Side-chain choices in a minibinder for a PAS domain S-box protein

The starting design is an 86-residue minibinder that lays two helices against a PAS domain S-box protein from an Armatimonadota bacterium. The target shown may be just one domain of that protein.

Target: MDQKYETIIEDYLDPLAEYEQLFRTVFERSQDAVFVSEPDPEGAVIEANPAAAEMHGYSIEEFAKLKTSQLHPIESVHRAKAGLDRMLEGGWVEVEHEHIRKDGSRFPVLYRAGAVQYLGRKVILSFVRDLTSEKRVEDALLQCEMTLASWI

Starting design: MSKEEEVEEIEKYLKRIFAYIAIVAFYLFGGNLYVFFDEDGKAVPKLPPPDDDELTDEQREILEAIYEALEIINVLMDILKELKKQ

Backbone model:
Amino acid sequence: MDQKYETIIEDYLDPLAEYEQLFRTVFERSQDAVFVSEPDPEGAVIEANPAAAEMHGYSIEEFAKLKTSQLHPIESVHRAKAGLDRMLEGGWVEVEHEHIRKDGSRFPVLYRAGAVQYLGRKVILSFVRDLTSEKRVEDALLQCEMTLASWI
Amino acid sequence: MSKEEEVEEIEKYLKRIFAYIAIVAFYLFGGNLYVFFDEDGKAVPKLPPPDDDELTDEQREILEAIYEALEIINVLMDILKELKKQ
Repeated sequence: MDQKYETIIEDYLDPLAEYEQLFRTVFERSQDAVFVSEPDPEGAVIEANPAAAEMHGYSIEEFAKLKTSQLHPIESVHRAKAGLDRMLEGGWVEVEHEHIRKDGSRFPVLYRAGAVQYLGRKVILSFVRDLTSEKRVEDALLQCEMTLASWI
Repeated sequence: MSKEEEVEEIEKYLKRIFAYIAIVAFYLFGGNLYVFFDEDGKAVPKLPPPDDDELTDEQREILEAIYEALEIINVLMDILKELKKQ
């Protein structure tokens, strides 16, 4: 490599490595589940942060071998397919539905996703938030209101 | 390692970092900001960032890091293009 370019490349690679570590830390320490998957109905997982695996009850190694179709109930297939079609047309999807943990339990999630370029190809970038605690509080408040209303 | 192999390894590294930038940009702005390579081969954001008044100090630092890293990637990609001509 030309010595002129080698010096310039080294001067730029050093700060870029620091930025890479920052971005990787944000990805790995995010409390939201973040993962990248193939842009098809099965949606093989390409990459995921630890929160994605923990949220669904998998090890990171197990989660990396999953297909996103395994994360939602079979009755959600039409919604999942419609969401994928919208994402591939350039839209972003945001929906509340259910996901399934490794143990088969269901839990409410806020799912946000869209198609992005990743390593020179189109993939699906997904963010998932577990709504279990929020829904428990909402249900408790609704039950309290219904109980009070029945006493009148 | 040949010069061609070094160039390819650096390109692979730059594309990996770009993928992390795309993930973080989406996380920071909820899907309203994403990054891509345009038709001229430049790594660019698609939408402008939110106003500074809406950002926490941490979000602002990350946003600045995103723009600085994209600029570095663009410089390095230009250098790698010149090396391929040799």

Binder helix 2 follows the target's helical surface from M1 to F23. Helix 1 runs alongside and continues to target strand residues V34, L125 and F127. The contacts are mostly hydrophobic, with a salt bridge from binder R16 to target E20. All structures and binding changes here are a model's predictions, not measurements. Each mutant is built on the best design so far, the incumbent, and compared with it.

1. With Y20H+F26Y+I73W+L76A, the binder is predicted to bind much less readily. No reliable pose emerges, so only the old contacts offer clues. Binder Y20 hydrogen-bonds to target R24, and binder L76 packs against target I9, Y12 and L13. Alanine may leave a gap there, but no single substitution can be blamed.

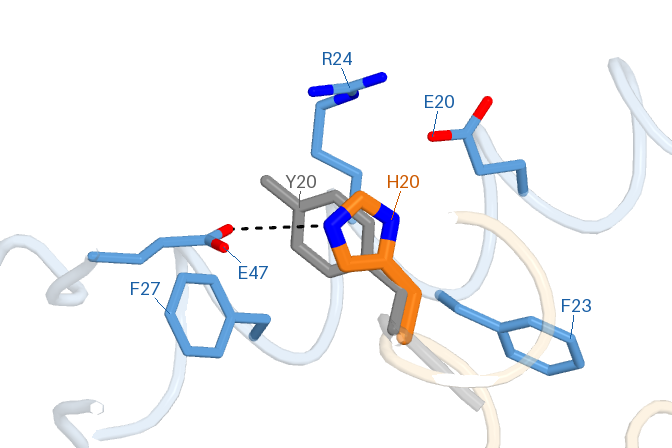
Y20H near target E20, F23, R24, F27 and E47, with the old side chain gray, the new one orange and target residues blue. Each close-up shows one of several predicted models, with close polar atoms joined by dashes; only those that persist from model to model count as bonds in the text.

2. In this binder, K3Y+F26Y+Y27G+L76H sharply reduces predicted binding. Again the placement is uncertain. Glycine removes the ring that meets target V26, and histidine brings polarity to leucine's hydrophobic site. Either could hurt, as could the added hydroxyl at binder position 26.

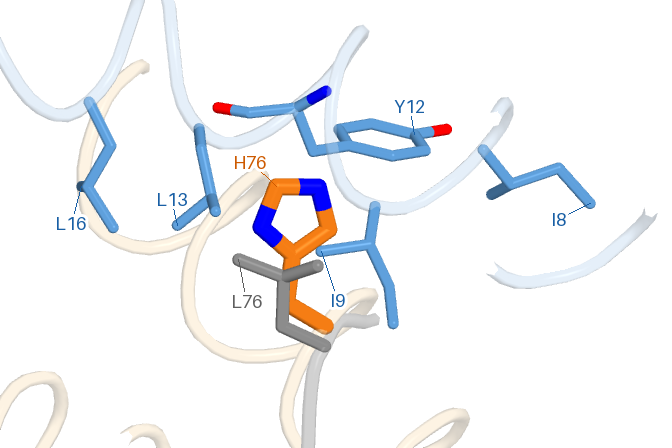
L76H, laid onto the earlier design's pose, near target I9, Y12 and L13.

3. R16Y+E68F+L83V is expected to weaken binding greatly. Tyrosine cannot form the salt bridge to target E20, nor phenylalanine the hydrogen bond to target Y19. Without a trustworthy pose, whether either loss matters remains open.

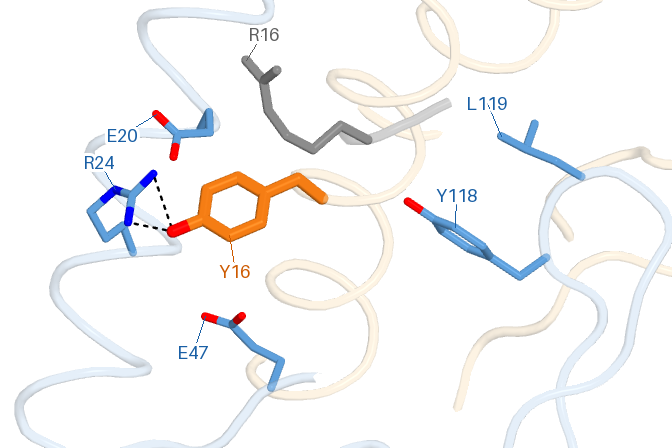
R16Y near target E20, R24 and L119.

4. Y13F+A19G+A22T+I72R appears beneficial to predicted binding. Binder R72 keeps most of isoleucine's packing, against target Y12, P15 and L16, and adds hydrogen bonds to the backbone of target D11 and Y12. Arginine's long stem and polar tip plausibly suit both jobs. Binder F13 gives up a hydrogen bond to target E20 but reaches target L16, while binder T22 meets target V116. All four substitutions enter the incumbent.

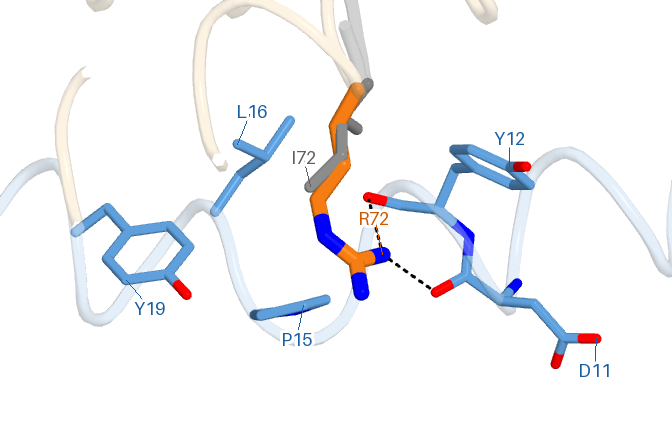
I72R near target D11, Y12, P15 and L16.

5. With R16G+F37W, binding is expected to stay about level with the incumbent. Glycine abandons the salt bridge to target E20, and tryptophan only grazes target Q117. The bridge therefore seems dispensable in this combination. Neither substitution is kept.

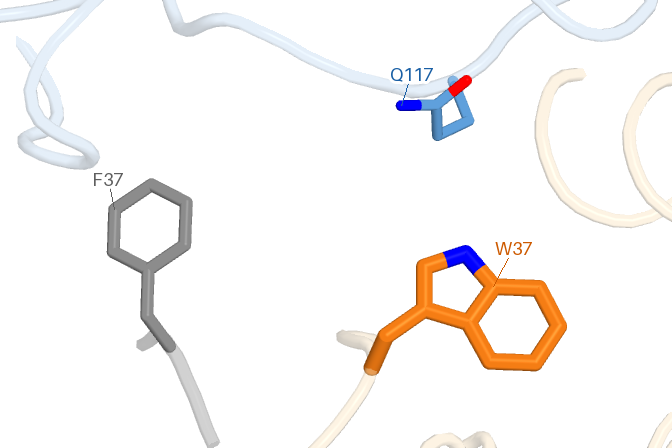
F37W near target Q117, with the old binder laid onto the new pose.

6. T22I+Y27H+I79S: a worse binder, by prediction. Binder H27 hydrogen-bonds to target S30 and D32 but loses tyrosine's packing on target V26 and F127. Binder S79 loses target I8, while binder I22 still meets target V116. The extra hydrogen bond apparently does not repay the lost hydrophobic contact, and the incumbent stands.

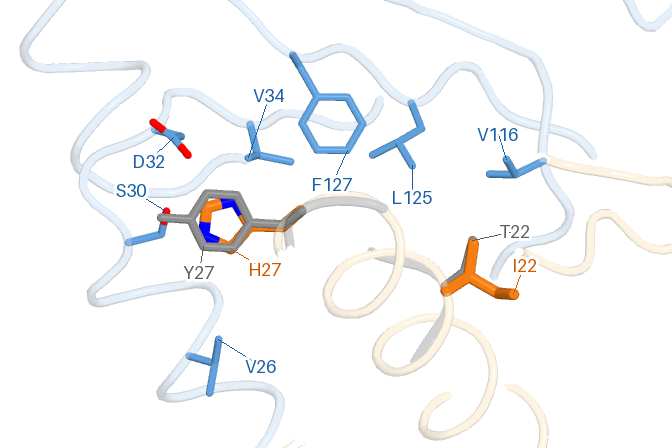
Y27H and T22I near target S30, D32, V116 and F127.

7. With K15N+F26N, the binder is predicted to bind more readily. Binder N15 touches target L119 as lysine did. Binder N26 retains target L125 and F127 but loses W92 and V116. The contacts do not explain the gain, though an aromatic ring is evidently unnecessary here. Both substitutions are carried forward.

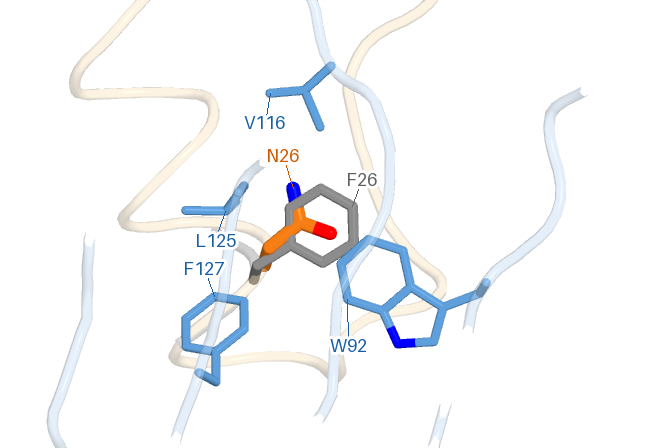
F26N near target W92, V116, L125 and F127.

8. In this binder, A65V+R72I+I73Y greatly reduces modelled binding. Restoring isoleucine at binder position 72 removes the backbone hydrogen bonds and the contact with target P15. Binder V65 keeps alanine's partners, target Y19 and F23, and binder Y73 merely brushes target L16. The result supports arginine's value, although the two enlarged side chains could also contribute. The mutant is dropped.

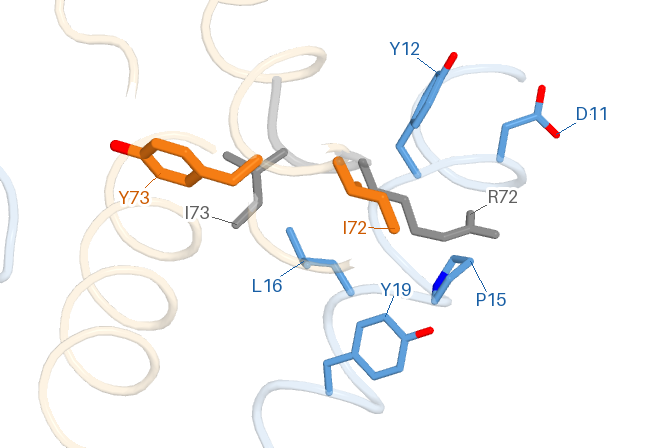
R72I and I73Y near target D11, Y12, P15 and L16.

9. R16H+I23L+L83R is expected to weaken binding. Binder H16 trades the salt bridge to target E20 for a hydrogen bond. Binder R83 hydrogen-bonds to target Y5 but loses target M1. Binder L23 keeps the same partners, target F27, Y118 and L125. Since mutant 5 tolerates losing the bridge, the cause is unclear. The incumbent remains.

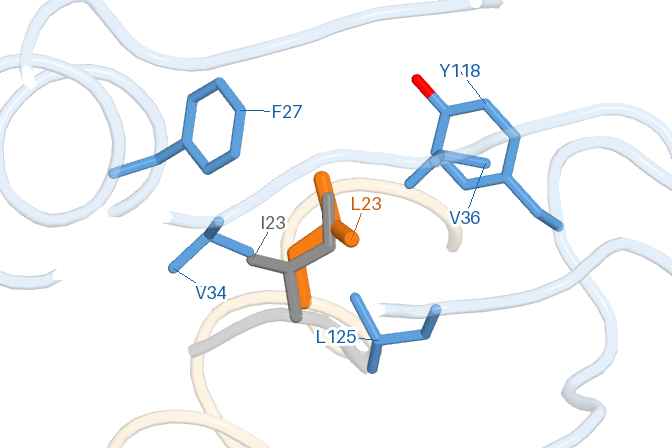
I23L near target F27, Y118 and L125.

10. N32G+L83I appears inconsequential for predicted binding. Binder loop position 32 scarcely reaches target W92 either way, and binder I83 holds target Y5 while releasing M1. These edge contacts seem to matter little, and neither substitution is adopted.

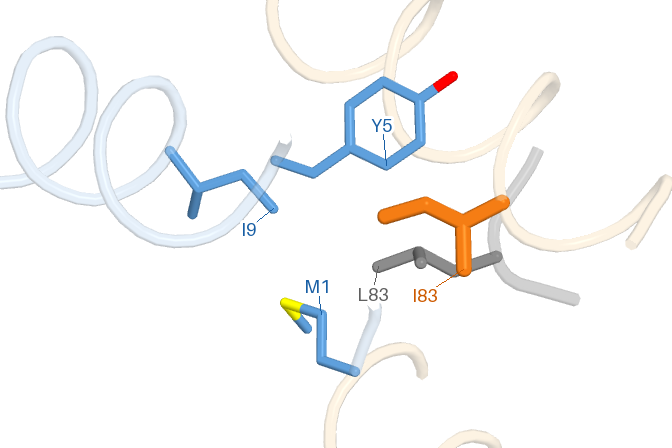
L83I near target M1, Y5 and I9.

11. With I17V+Y27I+E68D, binding is expected to increase over the incumbent. Binder I27 exchanges target V26 and D32 for F27 and V34, while keeping S30 and F127. A compact, branched side chain may fit this hydrophobic patch better. Binder D68 restores a hydrogen bond to target Y19 lost in mutant 4, whereas binder V17 sheds target L16 and F23. The three advance together, with their shares of the gain unresolved.

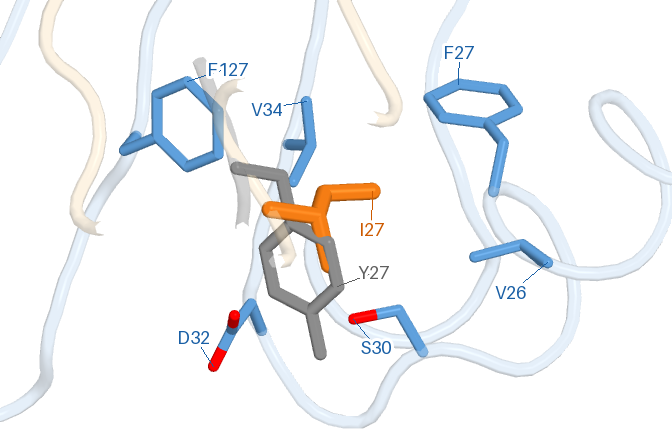
Y27I near target V26, F27, S30, V34 and F127.

12. Y20N+L83W: little change in predicted binding. Binder position 20 switches its hydrogen bond from target E47 to R24 and loses packing on target R24 and F27. Binder W83 spreads across target D2, Y5, E6 and I9. Gain and loss may cancel, or both may be minor. The incumbent is retained.

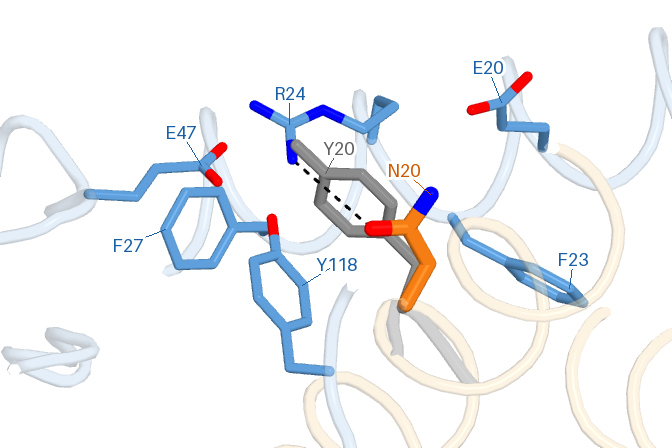
Y20N near target F23, R24, F27 and E47.

13. With K3Y+N32L+L33M, the binder is predicted to bind about as before. Binder M33 gains packing on target W92 and G114, but binder L32 makes no lasting contact and binder Y3 gives up a salt bridge to target D2. Binder I23 also loses target V36 and Y118. The new loop contacts bring no net benefit, so nothing is kept.

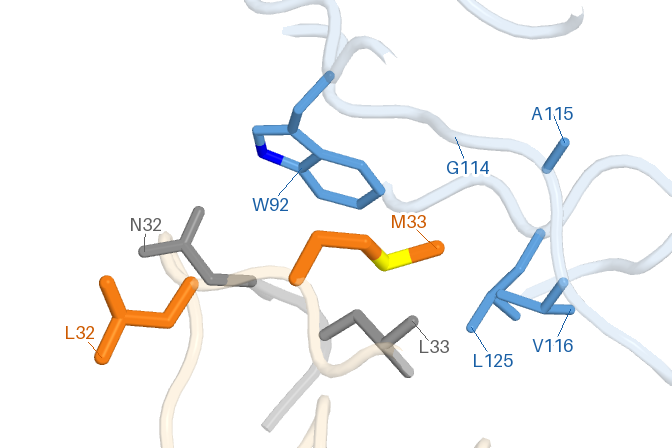
L33M and N32L near target W92 and G114.

14. In this binder, N15L+I27H strongly reduces computed binding. Binder L15 keeps the contacts with target L119 and G120. Binder H27 gains a hydrogen bond to target S30 but leaves target F27 and V34. As in mutant 6, histidine loses hydrophobic partners, which makes it the likelier cause. The incumbent stays.

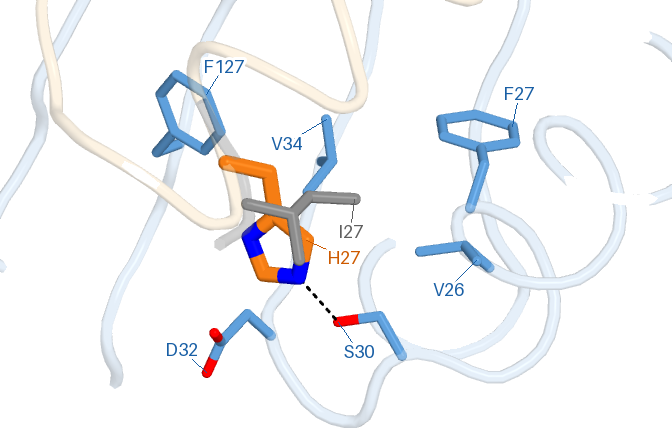
I27H near target F27, S30, D32 and V34.

15. I27M+A65V+L76E is expected to weaken binding. Binder M27 preserves the hydrophobic contacts, and binder V65 again meets target Y19 and F23. Binder E76 places a charge against target I9, Y12 and L13, which probably costs favorable interactions with water. Nearby, binder R72 loses its backbone hydrogen bond to target Y12. The mutant is set aside.

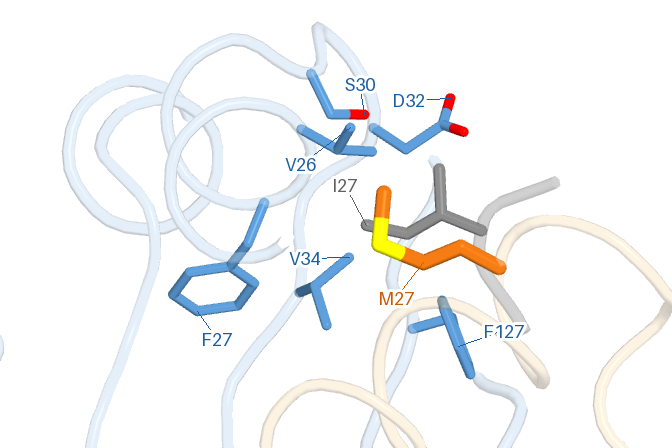
I27M near target V26, F27, V34 and F127.

16. K3E+Y20H+I23L appears detrimental to predicted binding. Binder H20 contacts target E20 in place of F23, R24, F27 and E47. Binder L23 loses target Y118, and binder E3 replaces the salt bridge to target D2 with a backbone hydrogen bond to target M1. Reduced packing along helix 1 is a plausible cause, and none of the three is kept.

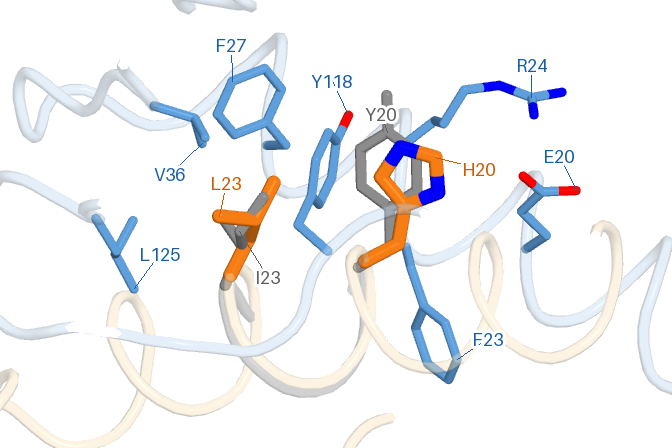
Y20H and I23L near target E20, F23, F27 and Y118.

The best design is mutant 11, which carries Y13F+K15N+I17V+A19G+A22T+F26N+Y27I+E68D+I72R. It is predicted to bind far better than the start, with a confidently modelled interface.

Final design: MSKEEEVEEIEKFLNRVFGYITIVANILFGGNLYVFFDEDGKAVPKLPPPDDDELTDEQREILEAIYDALERINVLMDILKELKKQ

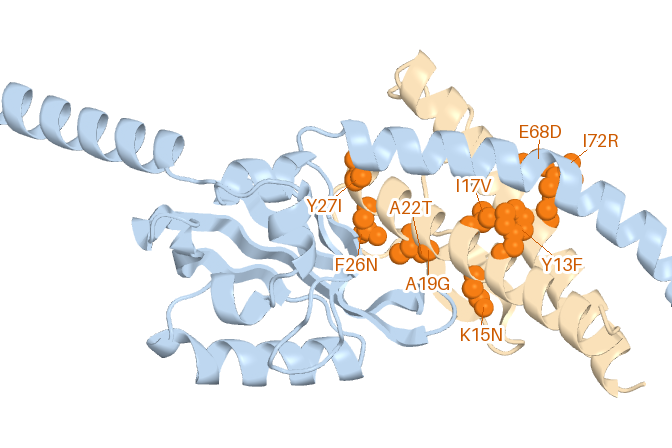
The final complex, with the target pale blue, the binder pale orange and side chains that differ from the start as orange spheres.

The predictions favor a hydrophobic interface with a few well-placed polar groups, although no substitution was tested alone. On binder helix 1, they favor isoleucine at 23 and 27 against target F27 and the neighboring strands, with F13 on target L13 and L16. Binder Y20 covers target F23, R24 and F27, though asparagine is tolerated alongside L83W. Asparagine suffices at binder position 26.

On binder helix 2, they favor small A65 and A69 against target Y19 and F23, D68 hydrogen-bonded to target Y19, and R72 reaching the backbone of target D11 and Y12. Hydrophobic L76 and I79 cover target I9 and its neighbors. Binder positions 3, 32 and 83 allow some variation.

The choices to avoid are those found only in mutants with weaker predicted binding: histidine at binder position 20 or 27, leucine at 23, tyrosine at 26, valine at 65, aromatics at 73, and small or polar replacements for L76. Above all, the predictions discourage gaining a hydrogen bond at the expense of central hydrophobic packing.